Engineer: An isoleucine on one of the target's helices, flanked by arginines, marks this site. The target is a bacterial Rrf2 family transcriptional regulator, and the design is a 63-residue minibinder.

Target sequence: MKFSTQEEYGLRCLIQIARHHASGGLTIPQISQAEGLSEANAAKLLRVLRIGGFVDSSRGHEGGYTLSRPADQIHVGEVLAVLGGRLYESDFCEKHTGFEKMCTHNTSCSVRSLWQTVQIAVDKVLNKITVQDMLGSEQAFQSQISIPILQSLDV

Starting binder: PPFAWRRRYMQRELRAYLRRQRRRERNGGRPRSAAEAEDAEDDEIFAIAYRRFLRAYRRALAQ

Predicted structure:
Amino acid sequence: MKFSTQEEYGLRCLIQIARHHASGGLTIPQISQAEGLSEANAAKLLRVLRIGGFVDSSRGHEGGYTLSRPADQIHVGEVLAVLGGRLYESDFCEKHTGFEKMCTHNTSCSVRSLWQTVQIAVDKVLNKITVQDMLGSEQAFQSQISIPILQSLDV
Amino acid sequence: PPFAWRRRYMQRELRAYLRRQRRRERNGGRPRSAAEAEDAEDDEIFAIAYRRFLRAYRRALAQ
């Protein structure tokens, strides 16, 4: 299980903008260089993020991008939902061309339920994490975010 | 709730989207300029993002 390229790089671009928000944000060339993306790919990701309400453009394509809201009010689950956010669903059946009409009354109903359950659990974790939480070190994230979330999962 | 602001944002943007769609229908569905064609592309992106948001929101409510 892993995030799509759009999810991963879209979130990385948003975090870069958040890190530089106090200094006026970042331009597309700066984001392209920071993340190793072409300017065309960076522009595409920023268009999705802007339409999703996560960033504002100051002066069209040549201006900087800044956060539209405080980083501690932007939840990672919301960002990924706009970027793609799918771990299981009809796309699985659709990718097996014609398989969608064969997904009834087979073991696929239980498998679909299993993946939906996993997705709900993942969504719960992602909706507790903010863009602000992503700005610190990996160690700070582990101690302040990961461990407390994992401890809250009862068994 | 983690979706309260997002829900209000998406509802506001949906109303703006619907106004633009009605305007385009009155104009025969054709863009009048390159800028309007870019706005129509933004609206296709919004439609996808809105559907994705609704799916995530319904999952959150089912819990």

Analyst: That is I51, and the binder's second helix lies across it, while the first meets the target's neighbouring loop at G52 and G53. All structures here are predicted, and every binding outcome is computed from them rather than measured.

Engineer: Is binding to the target worse or better with R6L, in the binder's first helix?

Analyst: Far worse, by prediction. R6 forms a salt bridge with the target's E78, hydrogen-bonds to the G52 backbone and rests against F54, though it also sits near the like-charged R69. Leucine cannot make those polar side-chain contacts, which may be why no reliable complex emerges. The starting design remains the parent sequence.

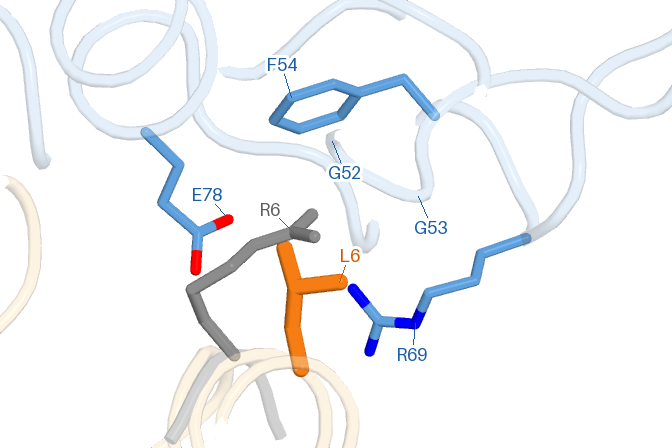
R6L overlaid on the parent's pose near G52, F54, R69 and E78, with the old side chain gray, the new one orange and target residues blue. The close-ups each come from a single predicted structure, whose polar contacts are dashed; the text counts only contacts that most of the models share.

Engineer: Does A49L, in the second helix, confer improved recognition of the target?

Analyst: Yes, predicted recognition improves. Alanine only grazes the target's V82, whereas leucine reaches V48, I51 and V82. Filling out this hydrophobic patch seems to outweigh the loss of contacts from binder F3 to target E78 and from binder I45 to target V48. A49L joins the parent sequence.

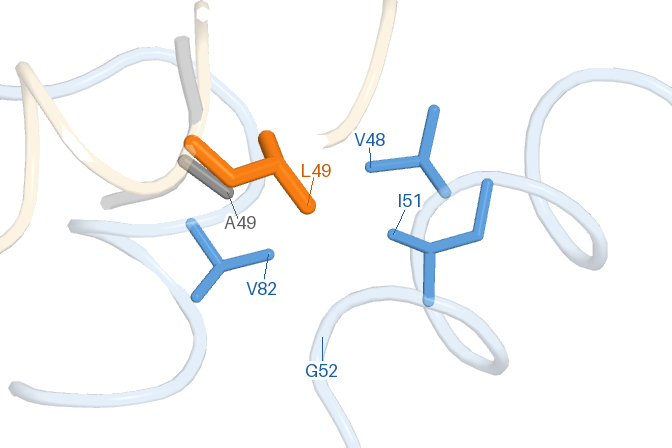
A49L with target residues V48, I51, G52 and V82.

Engineer: How's binding affected by D42A, in the same helix?

Analyst: Negatively, and the predicted drop is large. D42 forms salt bridges with the target's R47 and R50 and leans on I51. Alanine offers those arginines no countercharge, a likely reason the variant cannot be placed on the target with confidence. D42 stays.

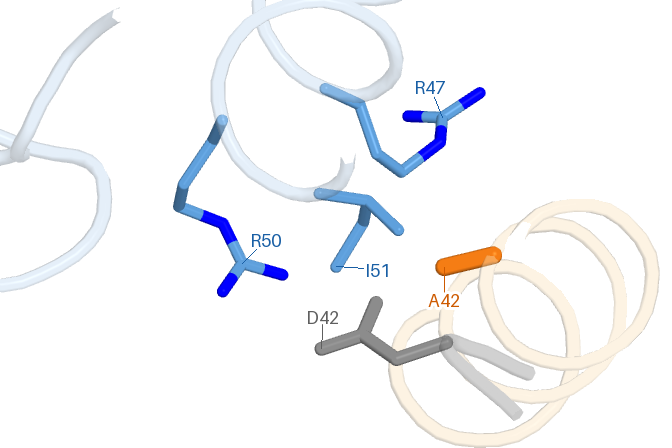
D42A overlaid on the parent's pose, with target residues R47, R50 and I51.

Engineer: With L49 in place, would the R6L variant be preferred over the parent sequence for engaging the target?

Analyst: Yes, it is predicted to bind better. Position 6 gives up its salt bridge to target E78 and its contacts with G52 and F54, but no longer holds a positive charge near R69. Leucine nestles against E78 and V82, and its backbone hydrogen-bonds to E78. Binder F3 also gains contact with target E78 and A81, and binder W5 with target G53.

Only A49L separates this from the earlier R6L variant, so the effect depends on that background. Perhaps L49 anchors the binder well enough to make the arginine's polar contacts dispensable. The parent sequence now carries both leucines.

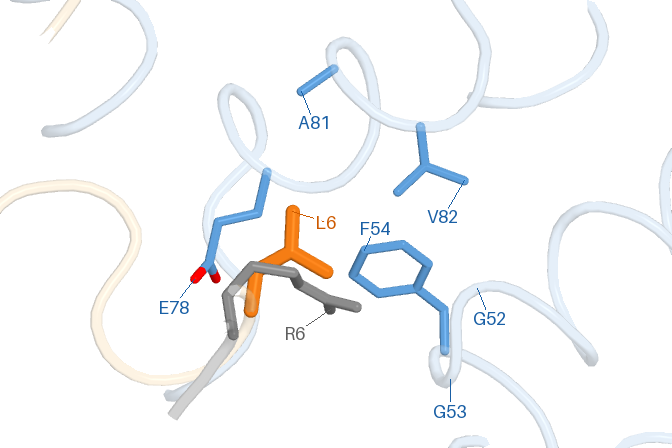
R6L with target residues G52, F54, E78, A81 and V82.

Engineer: How would you describe the impact on binding of W5Y, next door?

Analyst: Negligible, most likely. Tryptophan touches G53 and R69 in the target's loops, and the modelled tyrosine keeps only R69. A smaller aromatic ring appears sufficient but brings no advantage, so W5 stays.

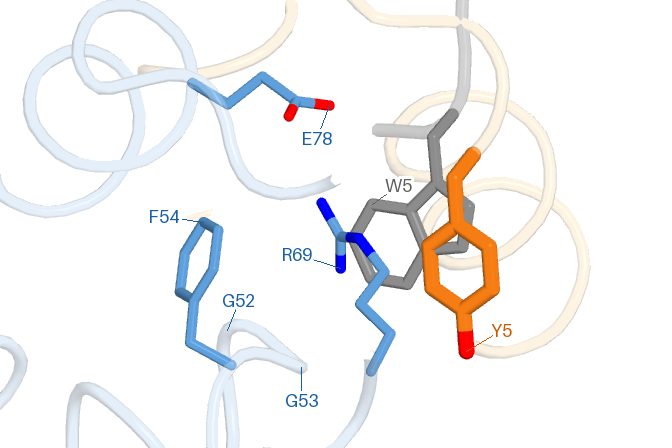
W5Y with target residues G52, G53, F54, R69 and E78.

Engineer: Can the Y9L variant, also altered in the first helix, out-bind the parent sequence?

Analyst: No, it falls far short in the prediction. Y9 lies over the target's I51, G52 and G53 and hydrogen-bonds to the I51 backbone. Leucine retains only G53, and the binder shifts: its F3 trades target A81 for N127, and its R59 leaves target Y88. Glycines leave the backbone exposed, which plausibly suits a flat ring with a hydroxyl better than a branched hydrocarbon. Y9 is kept.

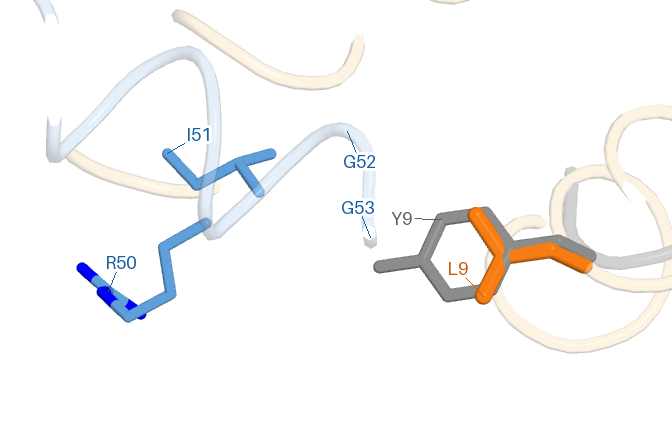
Y9L with target residues R50, I51, G52 and G53.

Engineer: Is binding worse or better with R55L, in the second helix?

Analyst: Neither; predicted binding is about the same. R55 rests against the target's E89 without forming a salt bridge. Leucine finds no lasting partner, and binder R59 loses its contact with target Y88, so neither contact looks essential. The parent sequence stands.

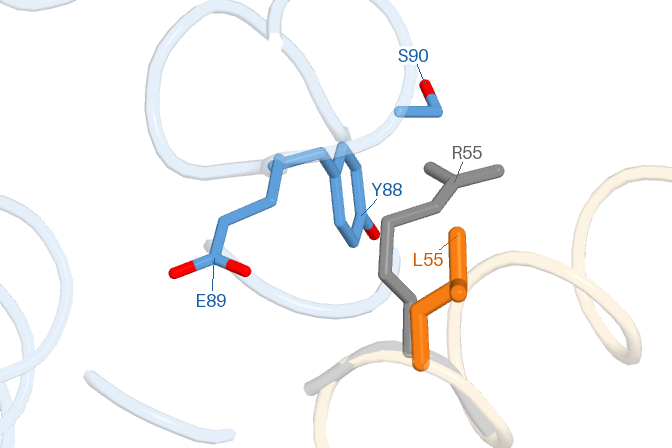
R55L with target residues Y88, E89 and S90.

Engineer: Does R55M improve recognition of the target?

Analyst: No, computed recognition is essentially unaffected. Methionine exchanges the contact with target E89 for a light brush against S90. Binder R59 loses target Y88 and comes near the like-charged R86, apparently at little net cost. R55 stays.

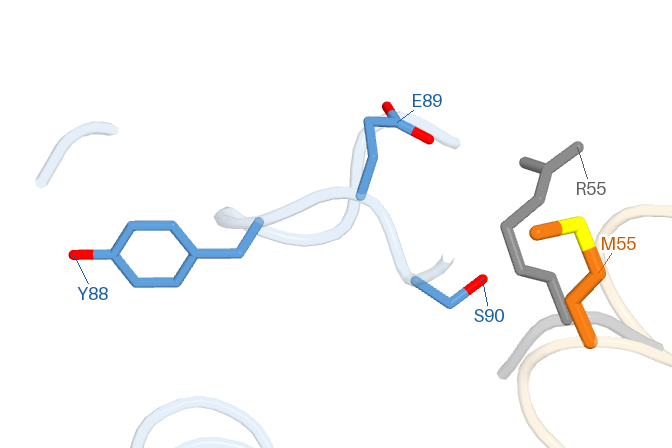
R55M with target residues Y88, E89 and S90.

Engineer: How's binding affected by Q63M, at the binder's C-terminus?

Analyst: It isn't, really, according to the prediction. Glutamine hardly reaches the target's I120, while methionine settles against it. That is a reasonable hydrophobic pairing, but a chain end may be too mobile to profit from it. The substitution is not carried forward.

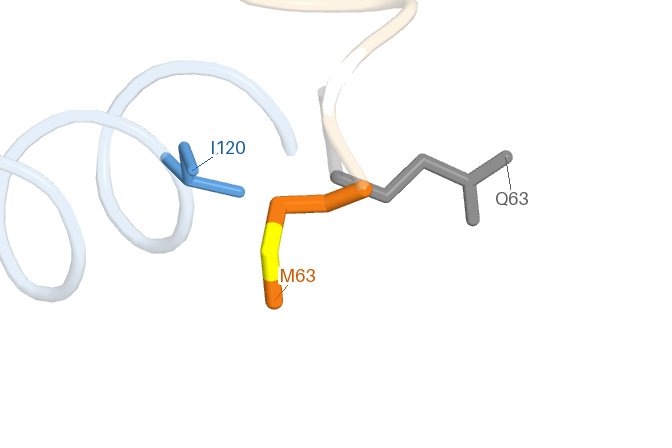
Q63M with target residue I120.

Engineer: Would A4D, in the first helix, be preferred over the parent sequence?

Analyst: No, neither is expected to bind better. Alanine only skims the target's E78, and aspartate makes no consistent contact. The acid presumably stays far enough from E78 to avoid much repulsion. Contact between binder R59 and target Y88 again drops away without evident cost. A4 remains.

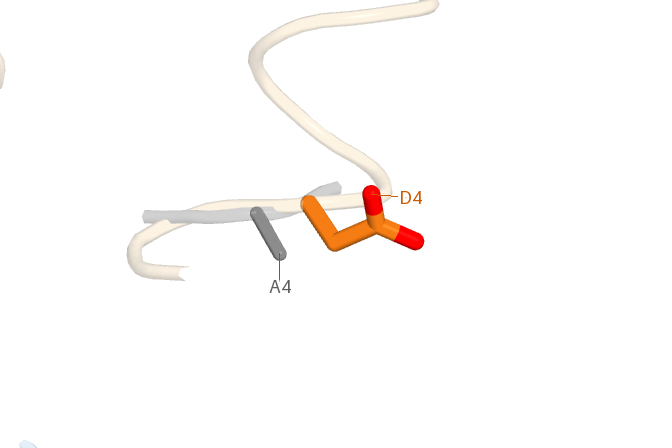
A4D, with no target residue close enough to be drawn.

Engineer: How would you describe the impact of F3Y, in the binder's N-terminal loop?

Analyst: Negligible, as far as the prediction goes. Phenylalanine lies along the target helix bearing G77, E78 and A81, whereas tyrosine touches E78 and N127. The aromatic ring seems to serve about equally well in either arrangement, and the parent sequence keeps F3.

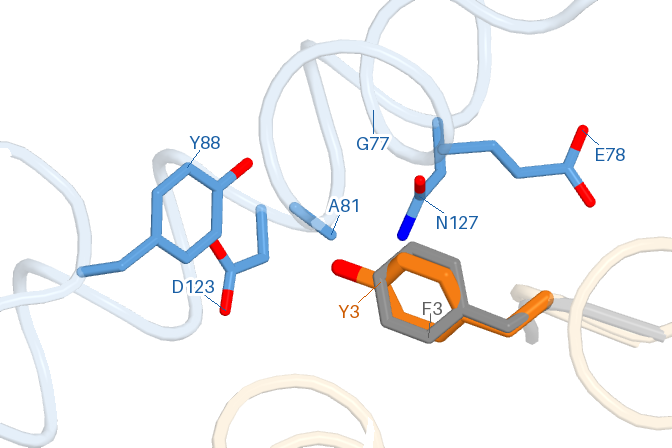
F3Y with target residues G77, E78, A81 and N127.

Engineer: Can the I45R variant, altered in the second helix, out-bind the parent sequence?

Analyst: No, it is predicted to fall well short, with no convincing bound arrangement. I45 sits against the target's R47 and I51. Arginine would replace that nonpolar contact with a positive charge beside R47, probably costing packing and adding repulsion at once. I45 is retained.

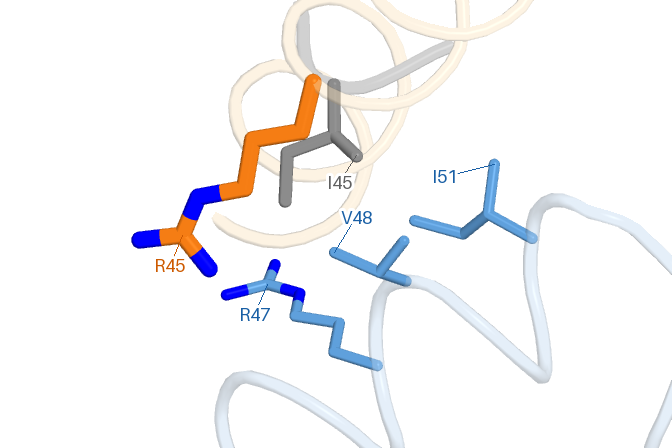
I45R overlaid on the parent's pose, with target residues R47, V48 and I51.

Engineer: Is binding worse or better with E41D, one turn earlier on that helix?

Analyst: Much worse, in the model. E41 forms a salt bridge with the target's R47, and with aspartate the binder's placement becomes uncertain. The charge is the same but the side chain is one methylene shorter, which suggests that reach matters here. E41 stays.

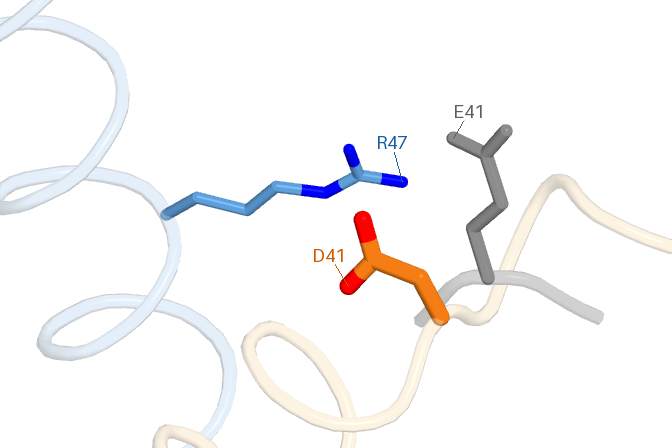
E41D overlaid on the parent's pose, with target residue R47.

Engineer: Does F3A confer improved recognition?

Analyst: No, predicted recognition worsens. Where the ring covers the target's G77, E78 and A81, alanine just brushes E78. Binder L6 also loses its backbone hydrogen bond to E78, so the ring may help seat this end of the binder. A new contact between binder P2 and target H75 does not make up the difference, and F3 is kept.

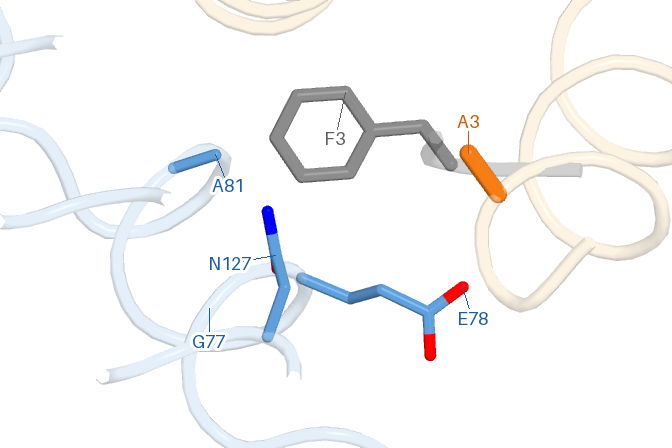
F3A with target residues G77, E78, A81 and N127.

Engineer: How's binding affected by D42K?

Analyst: Very negatively, by prediction, and no dependable complex is found. Lysine removes the salt bridges to the target's R47 and R50 and would bring its own positive charge to those arginines. Since alanine also fares badly, losing the acid may be explanation enough. The parent sequence is unchanged.

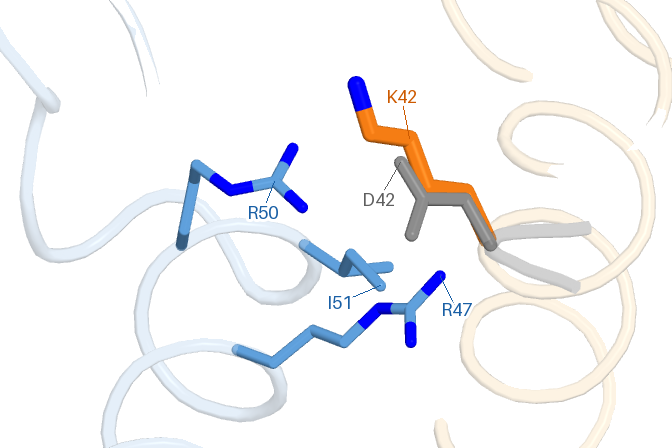
D42K overlaid on the parent's pose, with target residues R47, R50 and I51.

Engineer: Would the D42N variant be preferred for engaging the target?

Analyst: No, the parent sequence is predicted to bind far better. Asparagine still touches the target's I51 and hydrogen-bonds to R47, but the salt bridges to R47 and R50 are gone. Farther away, binder F3 loses target A81, binder L6 its backbone hydrogen bond to target E78, and binder R59 its contact with target Q119. Asparagine is nearly the same shape as aspartate, so this points to the negative charge as what matters. D42 stays.

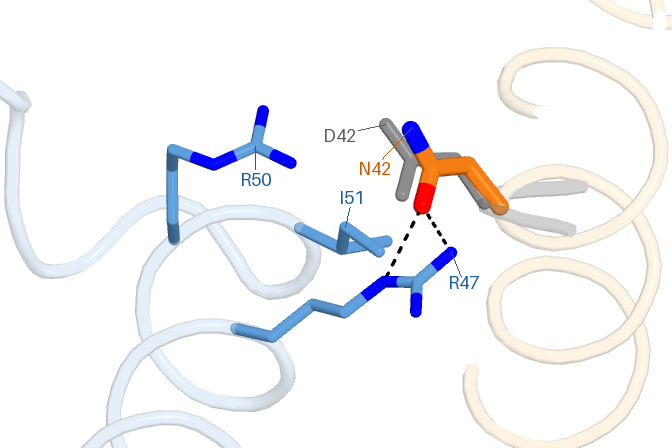
D42N with target residues R47, R50 and I51.

Engineer: How would you describe the impact of R55N on binding?

Analyst: Most likely negligible. The modelled asparagine loses arginine's contact with target E89 and only grazes S90. With leucine, methionine and asparagine all level with arginine, this position appears peripheral. The parent sequence keeps R55.

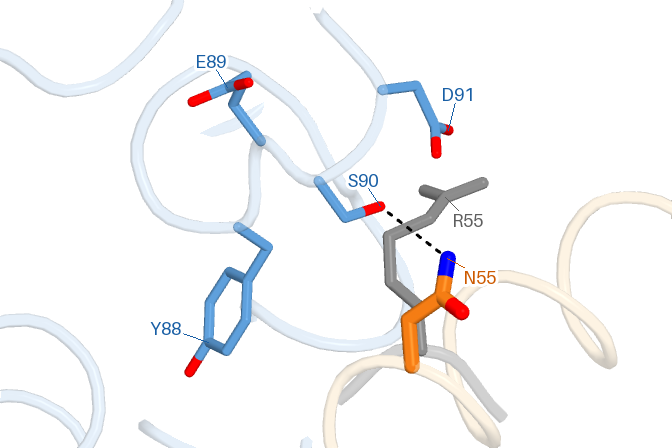
R55N with target residues Y88, E89, S90 and D91.

Engineer: Can the F3M variant out-bind the parent sequence?

Analyst: No, its computed binding falls far short, so F3 remains. Phenylalanine covers the target's G77, E78 and A81, while the methionine variant has no trustworthy placement. Together with the tyrosine and alanine results, this suggests a preference for an aromatic ring over mere hydrophobicity. The contacts do not explain why methionine fares worse than alanine.

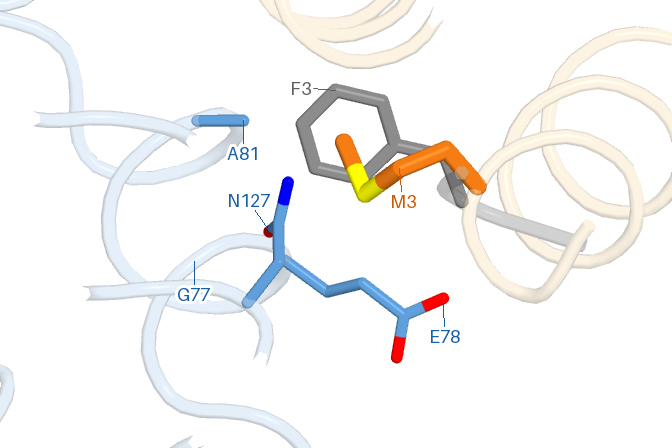
F3M overlaid on the parent's pose, with target residues G77, E78, A81 and N127.

Engineer: Which variant ranks highest overall?

Analyst: The one carrying A49L and R6L. It is predicted to bind far better than the starting design, and its interface is modelled with confidence.

Final binder: PPFAWLRRYMQRELRAYLRRQRRRERNGGRPRSAAEAEDAEDDEIFAILYRRFLRAYRRALAQ

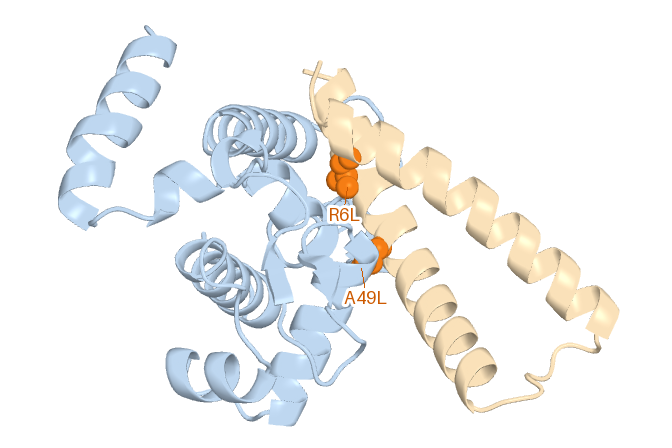
The whole final complex, with the target pale blue, the binder pale orange and the substituted side chains L6 and L49 as orange spheres.

Engineer: What does this target want from a binder?

Analyst: The predictions favor acids facing the target's R47 and R50: glutamate at binder position 41, apparently for its reach, and aspartate at 42 for its charge. Beside them, they favor nonpolar side chains around target I51, supplied by binder I45, F46 and L49, with the leucine extending to target V48 and V82. Leucine is also preferred at binder position 6, but only with L49 present. Binder position 9 does best with tyrosine against the target's glycine loop, and position 3 with an aromatic ring.

Binder R52 hydrogen-bonds to the backbone of target V82 and L83, and binder R59 pairs with target D123, though no variant tests either position. Binder positions 4, 5, 55 and 63 tolerate the substitutions tried without gaining from them. The predictions argue against shortening the binder's E41, neutralizing or reversing D42, placing a positive charge at 45, or giving up the ring at 3 or 9.